Antibody variants against small ribosomal subunit protein uS9

The antibody Fv covers a largely helical surface of small ribosomal subunit protein uS9, where isoleucines and a loop proline lie among charged and polar side chains. Nothing here is measured: structures and binding outcomes alike are computed predictions.

Target: MTHAKVIDGRYYGTGKRKNAIARVFLSSGAGNVTVNGRTFDNYFPREILRIIAMQPFAALGKENQFDVEVNVRGGGVSSQAEAVRHGIARALVRLDEHNKPTLKRAGYLTRDARKKERKKPGQPGARKKFQYSKR

Starting antibody: VH: QVQLVQSGAEVKKPGSSVKVSCKASGGNFRDDIASWVRQAPGQGLEYLGWILHHYRAFKYNEKFKGRVTITADKSTSTAYMELSSLRSEDTAVYYCARGNIDDEPRDYRYYWGQGTMVTVSS VL: DVVMTQSPLSLPVTLGQPASISCRSSQSLLLSDGNIDLYWFQQRPGQSPRRLIYKGSERYSGVPDRFSGSGSGTDFTLKISRVEAEDVGVYYCMQIVKLELTFGQGTKLEIK

Co-folded model of the target and the binder:
């Protein structure tokens, strides 16, 4: 049990996509969404981006049950929408661990795994994470 | 360059179904939105629906809800539109339009397919 | 629903003369990012739609500069400075603010 969960009733999630980073705060509410101090429609004027960002709520059938505050920076607008989606999904898992199987199956808890890509053609040896396994 | 190739013309009887395909060559299928539009003879353009397959998002025109199904297959870069319970007024040329959600100029319809004539007659 | 209304529906023009096509939307197409979400398409006889203008005034690559778009809010105009024989066809305006795409009725341009 985290003290932040007891103290302010808000659930925090950080989302990332390419160069975009979204810091998401969830609380119970009527579905109000603010992004960088702006309304949701103002910040994301194209409907598809708003749909992408809100997909974790749709997957759980919990539309309009939470107020969402977002600080997002970096990347383009579509990367930012995906970063917000990722942050919302992580915050929802912190709110209720029973959300995790649905959000995992939908793929909303996975960030883009571009860390092993190289821009230079023919460069050998992307870095690998190595884990010791016990014999 | 992106090229969109649709399946061939079809003649259908009332009450049956049709499935039109739209294969893309070139472009980025991951962020690709596929929209379907039709044009009855001598008439204007009418929207049917769209799919953004990677994000598992889709929406249908309310007029066709229950009769239209739009799907996609990543492995072949192909989008599909199926229209059921066909009527004579469904006789039209069916177009796919495809684009990327990040494309400048920020339109979701970047290219048009060549069209597929569907004729519904008894 | 956004309703798109074009005028005229039929536009006979003398070769080499200008042409002007009007499109009105039932709600503003000006987005909060300052972009205008209005598109123009051309459909030549027997062909699929060909893109002309995006953002109300920007030409797609390969579109001749005799085509220009203007307008704001709810009232938009497509102009052809000098009509050529190849310009015959039907012109449509379109919006995508809602992903439920809506089109004007079309304007049939013909050479007199």
């Amino acid at each position: 049990m985290t003290h932040a969960k007891v103290i302010d009733g808000r659930y925090y999630g950080t989302g990332k996509r390419k160069n975009a980073i979204a810091r998401v705060f969830l609380s119970s509410g009527a579905g109000n969404v603010t992004v960088n101090g702006r309304t949701f429609d103002n910040y994301f004027p194209r409907e598809i981006l708003r749909i992408i960002a809100m997909q974790p709520f749709a997957a759980l059938g919990k539309e309009n049950q939470f107020d969402v505050e977002v600080n997002v920076r970096g990347g383009g607008v579509s990367s930012q929408a995906e970063a917000v989606r990722h942050g919302i999904a992580r915050a929802l898992v912190r709110l209720d661990e029973h959300n995790k199987p649905t959000l995992k199956r939908a793929g909303y808890l996975t960030r883009d795994a571009r860390k092993k890509e190289r821009k230079k053609p023919g460069q050998p040896g992307a870095r690998k994470k190595f884990q010791y396994s016990k014999r | 360059q992106v090229q969109l190739v649709q399946s061939g013309a079809e003649v259908k009887k009332p009450g049956s179904s049709v499935k039109v395909s739209c294969k893309a060559s070139g472009g980025n299928f991951r962020d690709d939105i596929a929209s379907w539009v039709r044009q009855a003879p001598g008439q204007g353009l009418e929207y049917l629906g769209w799919i953004l397959h990677h994000y598992r998002a889709f929406k249908y025109n309310e007029k066709f809800k229950g009769r239209v199904t739009i799907t996609a297959d990543k492995s072949t870069s192909t989008a599909y539109m199926e229209l059921s319970s066909l009527r004579s007024e469904d006789t039209a040329v069916y177009y796919c339009a495809r684009g990327n959600i990040d494309d400048e100029p920020r339109d979701y319809r970047y290219y048009w397919g060549q069209g597929t004539m569907v004729t519904v007659s008894s | 629903d956004v309703v798109m209304t074009q005028s005229p529906l039929s536009l006979p023009v003398t070769l080499g003369q200008p042409a002007s096509i009007s499109c009105r939307s039932s709600q503003s197409l000006l987005l909060s990012d300052g972009n205008i979400d209005l598109y123009w398409f051309q459909q030549r006889p027997g062909q699929s739609p060909r893109r002309l203008i995006y953002k109300g005034s920007e030409r797609y690559s390969g579109v001749p500069d005799r085509f220009s778009g203007s307008g704001s809010g709810t009232d938009f105009t497509l102009k052809i400075s000098r009509v050529e024989a190849e310009d015959v066809g039907v012109y449509y305006c379109m919006q995508i603010v809602k992903l439920e795409l809506t089109f004007g009725q079309g304007t049939k341009l013909e050479i007199k």

Numbering is sequential along each chain. At the start, the heavy chain meets target Ile48, Ile51, Ile52 and Glu82, among others, while the light chain covers target Asn42 and Pro45 and shares Ile48. Each round modifies the incumbent, the best design so far.

1. This round puts aspartate in place of heavy-chain Arg106, serine in place of light-chain Leu31 and tyrosine in place of light-chain Asp37. Only Leu31 has a steady contact, with target Pro45. With these swaps, the complex is predicted to be less stable. No reliable pose emerges, so the cause stays open.

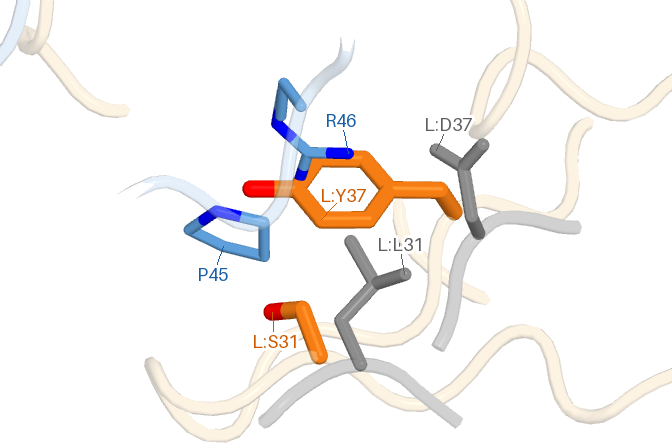
Light-chain Ser31 and Tyr37 are overlaid on the earlier pose near target Pro45 and Arg46, with old side chains gray, new ones orange and target residues blue. Only one of the repeated predictions is pictured each time, with dashes for its possible hydrogen bonds; some don't hold up in repeat predictions, and the text doesn't count them.

2. Arginine goes in place of light-chain Asp37, a CDR-L1 residue with no lasting target contact. The binder appears in the model to bind more tightly, and becomes the incumbent. The pose shifts and Arg37 lies near target Arg46, a pairing of like charges that does not explain the gain.

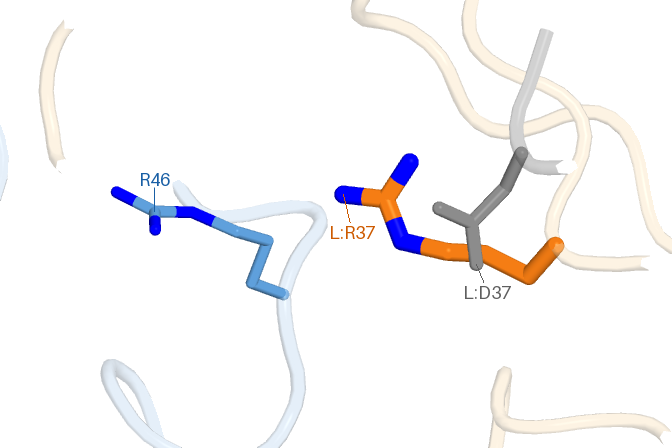
Arginine in place of light-chain Asp37 is shown with target Arg46.

3. Serine goes in place of heavy-chain Asp102, methionine in place of light-chain Leu31 and glycine in place of light-chain Ser32. Asp102 makes a backbone hydrogen bond with target Arg46, Leu31 rests on target Pro45, and Ser32 hydrogen-bonds to the backbone of target Asn42. The variant is predicted to be strongly affinity-lowering. Met31 still covers Pro45, but Ser102 and Gly32 only graze the target. The lost hydrogen bonds may share the blame.

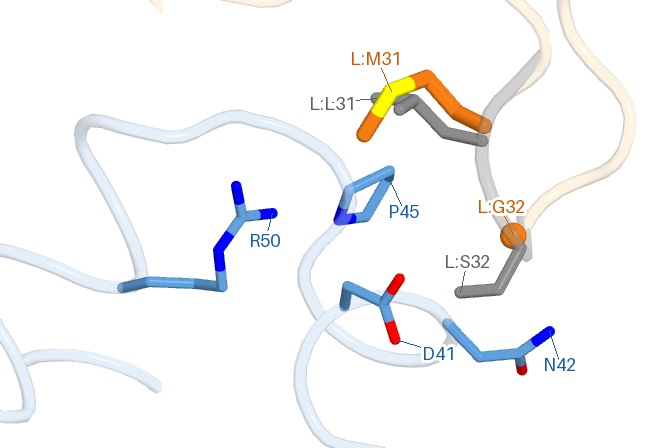
Light-chain Gly32 and Met31 appear with target Asp41, Asn42, Pro45 and Arg50, the old binder overlaid on the new pose.

4. Tyrosines go in place of heavy-chain Asp102 and Asp103, and tryptophan in place of light-chain Ser32. Asp102 and Ser32 bond to target Arg46 and Asn42 respectively, while Asp103 brushes target Arg46 and Ser78. Computed affinity turns out far lower. The pose is uncertain, though the added aromatic bulk may crowd the interface.

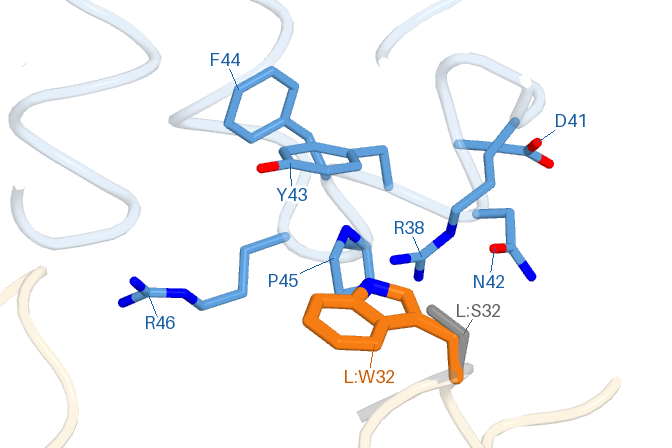
Light-chain Trp32 is overlaid on the earlier pose beside target Arg38 and Asp41 through Arg46.

5. Valine goes in place of heavy-chain Asp102, the CDR-H3 residue with a backbone bond to target Arg46. The variant is expected to bind more strongly than the incumbent, and replaces it. The bond survives in a shifted pose. A compact, uncharged, branched side chain may suit this loop better, but no new contact shows why.

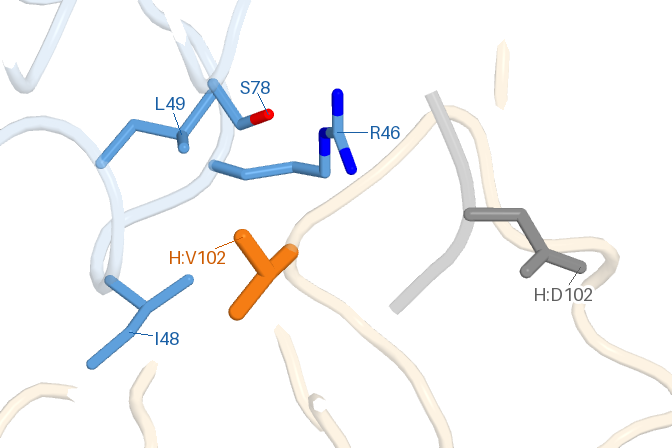
Heavy-chain Val102 appears with target Arg46, Ile48, Leu49 and Ser78, the old binder overlaid on the new pose.

6. Isoleucine goes in place of heavy-chain Arg56, tyrosine in place of heavy-chain Val102 and aspartate in place of light-chain Ser32. The old residues hydrogen-bond with target Ala106, Arg46 and Asn42 respectively. The variant shows much poorer predicted binding. Without a dependable pose, contacts cannot account for the drop.

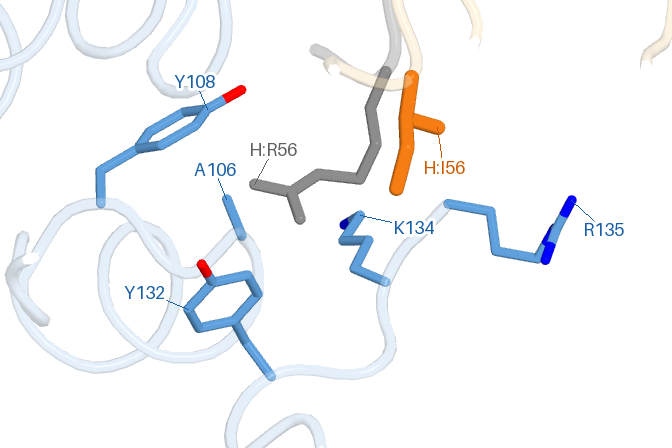
Heavy-chain Ile56 is overlaid on the earlier pose near target Ala106, Tyr108, Tyr132, Lys134 and Arg135.

7. Leucine goes in place of heavy-chain Asp32, valine in place of heavy-chain Ile101 and aspartate in place of light-chain Ile96. Only Ile101 engages the target steadily, leaning on Ile48 and making a backbone bond with Arg46. The modelled complex is far more stable, and all three swaps carry forward. Val101 keeps the bond but leaves Ile48, while Leu32 and Asp96 have no steady partner. As the pose shifts, heavy-chain Ile33 meets Ile48 and heavy-chain Asn100 gains a backbone bond with Arg46. This reseating may explain the gain, which cannot be assigned to one swap.

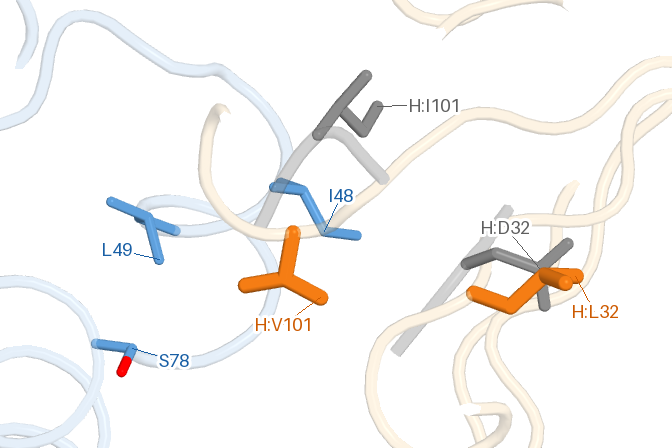
Heavy-chain Val101 and Leu32 are shown with target Ile48, Leu49 and Ser78.

8. The light chain takes aspartate in place of Ser32, proline in place of Arg37 and valine in place of Leu99. Ser32 bonds to target Asn42, Arg37 now lies against target Arg46, and Leu99 contacts target Glu47 and Ile48. The binder appears in the model to bind far less tightly. Val99 keeps both partners, but Asp32 loses the hydrogen bond, Pro37 leaves Arg46, and heavy-chain Trp50 slips off target Ile51. Any of these losses could contribute.

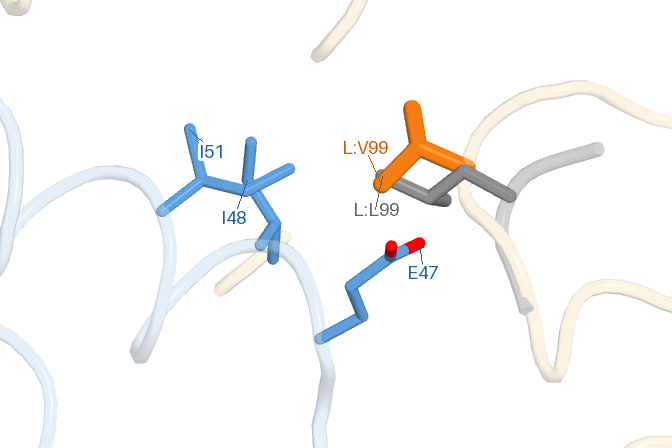
Valine in place of light-chain Leu99 is shown with target Glu47, Ile48 and Ile51.

9. Arginine goes in place of heavy-chain Tyr55, which in CDR-H2 lies against target Ile52 and Glu82 and hydrogen-bonds with Glu82 and Gln55. The swap is predicted to be affinity-lowering. Arg55 keeps Ile52 and Gln55 and forms a salt bridge with Glu82, but heavy-chain Asn100 and Asp103 lose their bonds to target Arg46. The flat ring probably seats the binder better than a flexible charged side chain does.

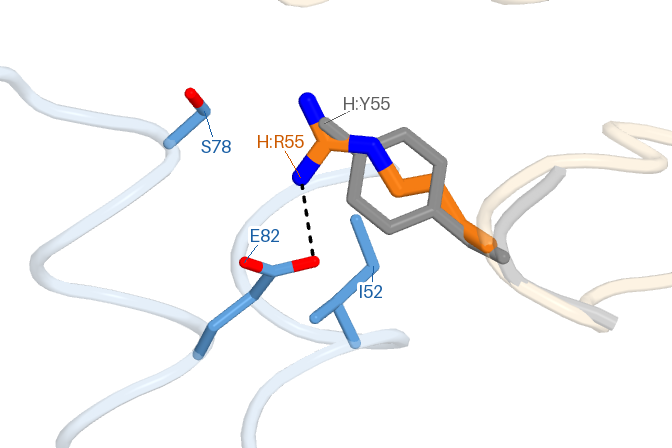
Heavy-chain Arg55 appears with target Ile52, Ser78 and Glu82, the old binder overlaid on the new pose.

10. Arginine goes in place of light-chain Val97, a CDR-L3 residue that grazes target Glu47. Computed affinity turns out about the same, and the incumbent stays. Arg97 also just brushes Glu47, probably too peripheral for the opposite charges to matter.

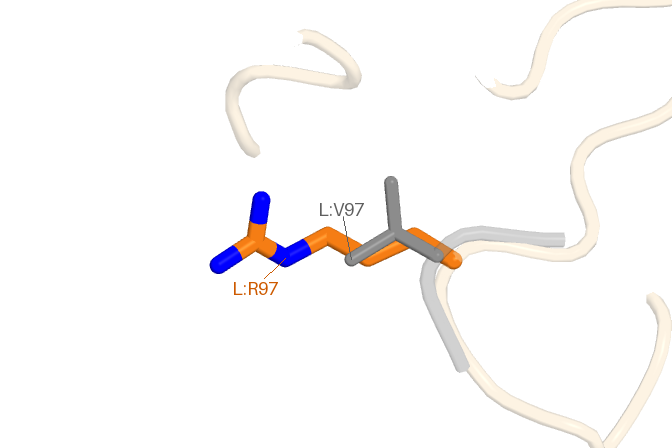
Arginine in place of light-chain Val97 is shown, with no target residue near enough to draw.

11. Phenylalanine goes in place of heavy-chain Trp50, arginine in place of heavy-chain Tyr55 and glutamate in place of light-chain Arg37. Trp50 spans target Ile48 and Ile51, Tyr55 meets target Ile52, Gln55 and Glu82, and Arg37 touches target Arg46. Binding is expected to be much weaker than the incumbent's. Arg55 and Glu37 form salt bridges with Glu82 and Arg46, but Phe50 misses Ile51 and heavy-chain Ile33 leaves Ile48. Charge pairing apparently cannot repay the lost packing.

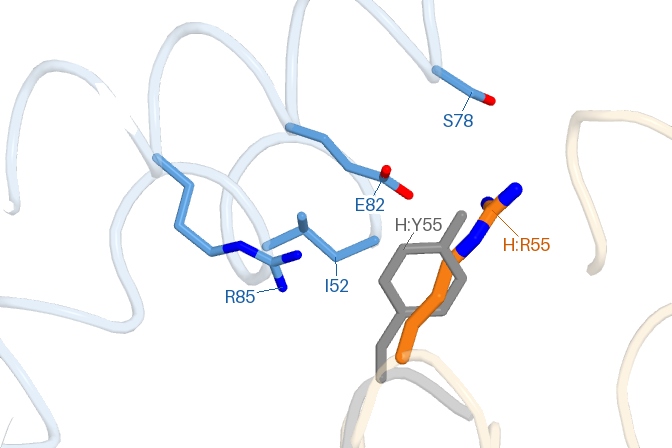
Arginine in place of heavy-chain Tyr55 is shown with target Ile52, Ser78, Glu82 and Arg85.

12. Tyrosine goes in place of light-chain Leu31, which rests on target Pro45. The variant shows far poorer predicted binding. Tyr31 touches target Pro45 and Arg46 and hydrogen-bonds to the Pro45 backbone, yet light-chain Asp33 and Arg37 lose their packing there. The larger ring seems to displace its CDR-L1 neighbors.

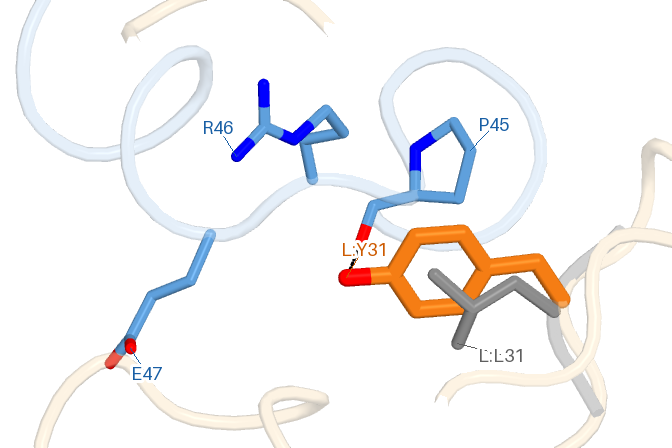
Tyrosine in place of light-chain Leu31 is shown with target Pro45, Arg46 and Glu47.

13. Glycine goes in place of heavy-chain Val101, which makes a backbone bond with target Arg46. The complex is predicted to be about as stable as before, so the incumbent stays. Gly101 keeps the bond, which needs no side chain. Some neighboring contacts with Arg46 lapse, perhaps offset as heavy-chain Glu104 settles against it.

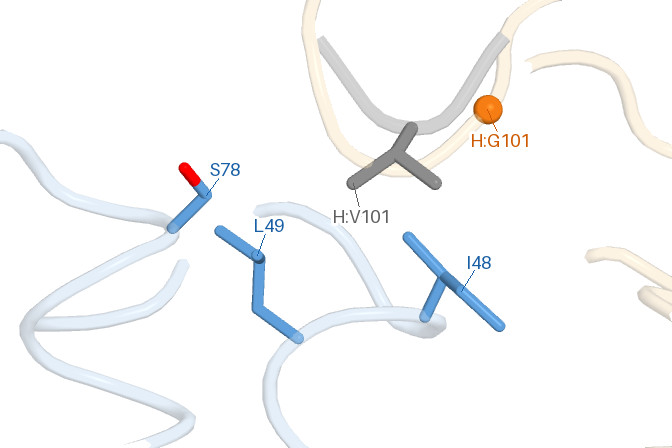
Glycine in place of heavy-chain Val101 is shown with target Ile48, Leu49 and Ser78.

14. The heavy chain takes glutamate in place of Ile33, valine in place of Trp50 and isoleucine in place of Leu52. All the old residues touch target Ile48, and Trp50 also reaches target Ile51. The binder appears in the model to bind less tightly. Of the new residues, only Ile52 stays on Ile48, so thinner hydrophobic cover is a likely cause.

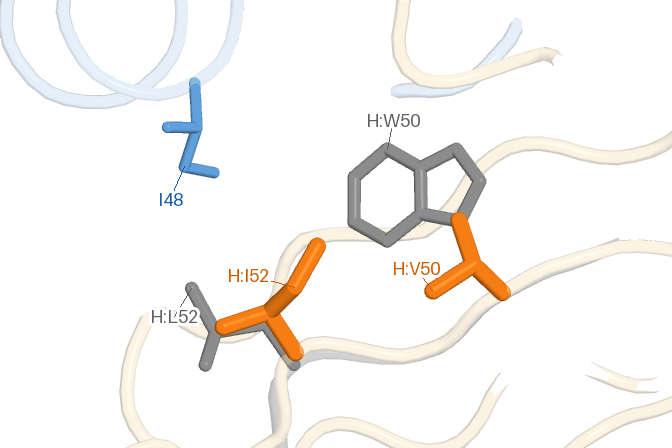
Heavy-chain Ile52 and Val50 appear with target Ile48, the old binder overlaid on the new pose.

The best design comes from round 7, with heavy-chain Leu32, Val101 and Val102 and light-chain Arg37 and Asp96. It is predicted to bind far better than the start, through a confidently modelled interface.

Final antibody: VH: QVQLVQSGAEVKKPGSSVKVSCKASGGNFRDLIASWVRQAPGQGLEYLGWILHHYRAFKYNEKFKGRVTITADKSTSTAYMELSSLRSEDTAVYYCARGNVVDEPRDYRYYWGQGTMVTVSS VL: DVVMTQSPLSLPVTLGQPASISCRSSQSLLLSDGNIRLYWFQQRPGQSPRRLIYKGSERYSGVPDRFSGSGSGTDFTLKISRVEAEDVGVYYCMQDVKLELTFGQGTKLEIK

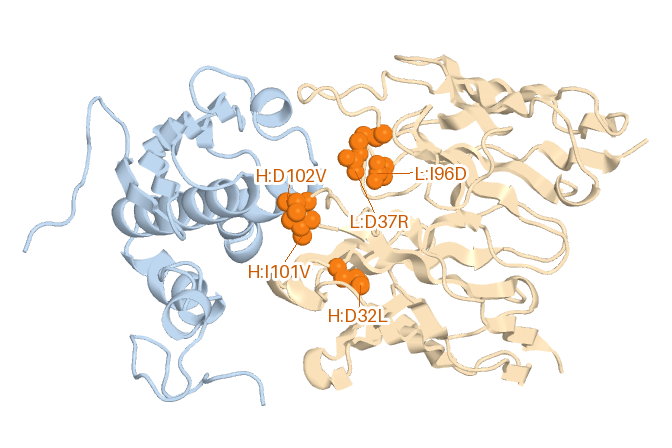
The whole final complex shows the target in pale blue and the binder in pale orange, with side chains changed from the start as orange spheres.

The predictions favor hydrophobic cover over target Ile48, supplied by heavy-chain Ile33, Trp50 and Leu52 and light-chain Leu99, with the tryptophan also reaching target Ile51. They prefer tyrosine to arginine at heavy-chain 55, against target Ile52 and Glu82. Target Arg46 takes backbone bonds from CDR-H3 and a salt bridge from heavy-chain Asp103. In that loop, position 101 tolerates glycine and 102 does better with valine than aspartate.

On the light chain, the favored set is leucine at 31 on target Pro45, serine at 32 bonding to target Asn42, and arginine at 37 despite its like-charged neighbor, though Ser32 is never changed alone. The predictions argue against aromatic bulk at light-chain 31, stripping the cover from target Ile48, and trading close packing for salt bridges.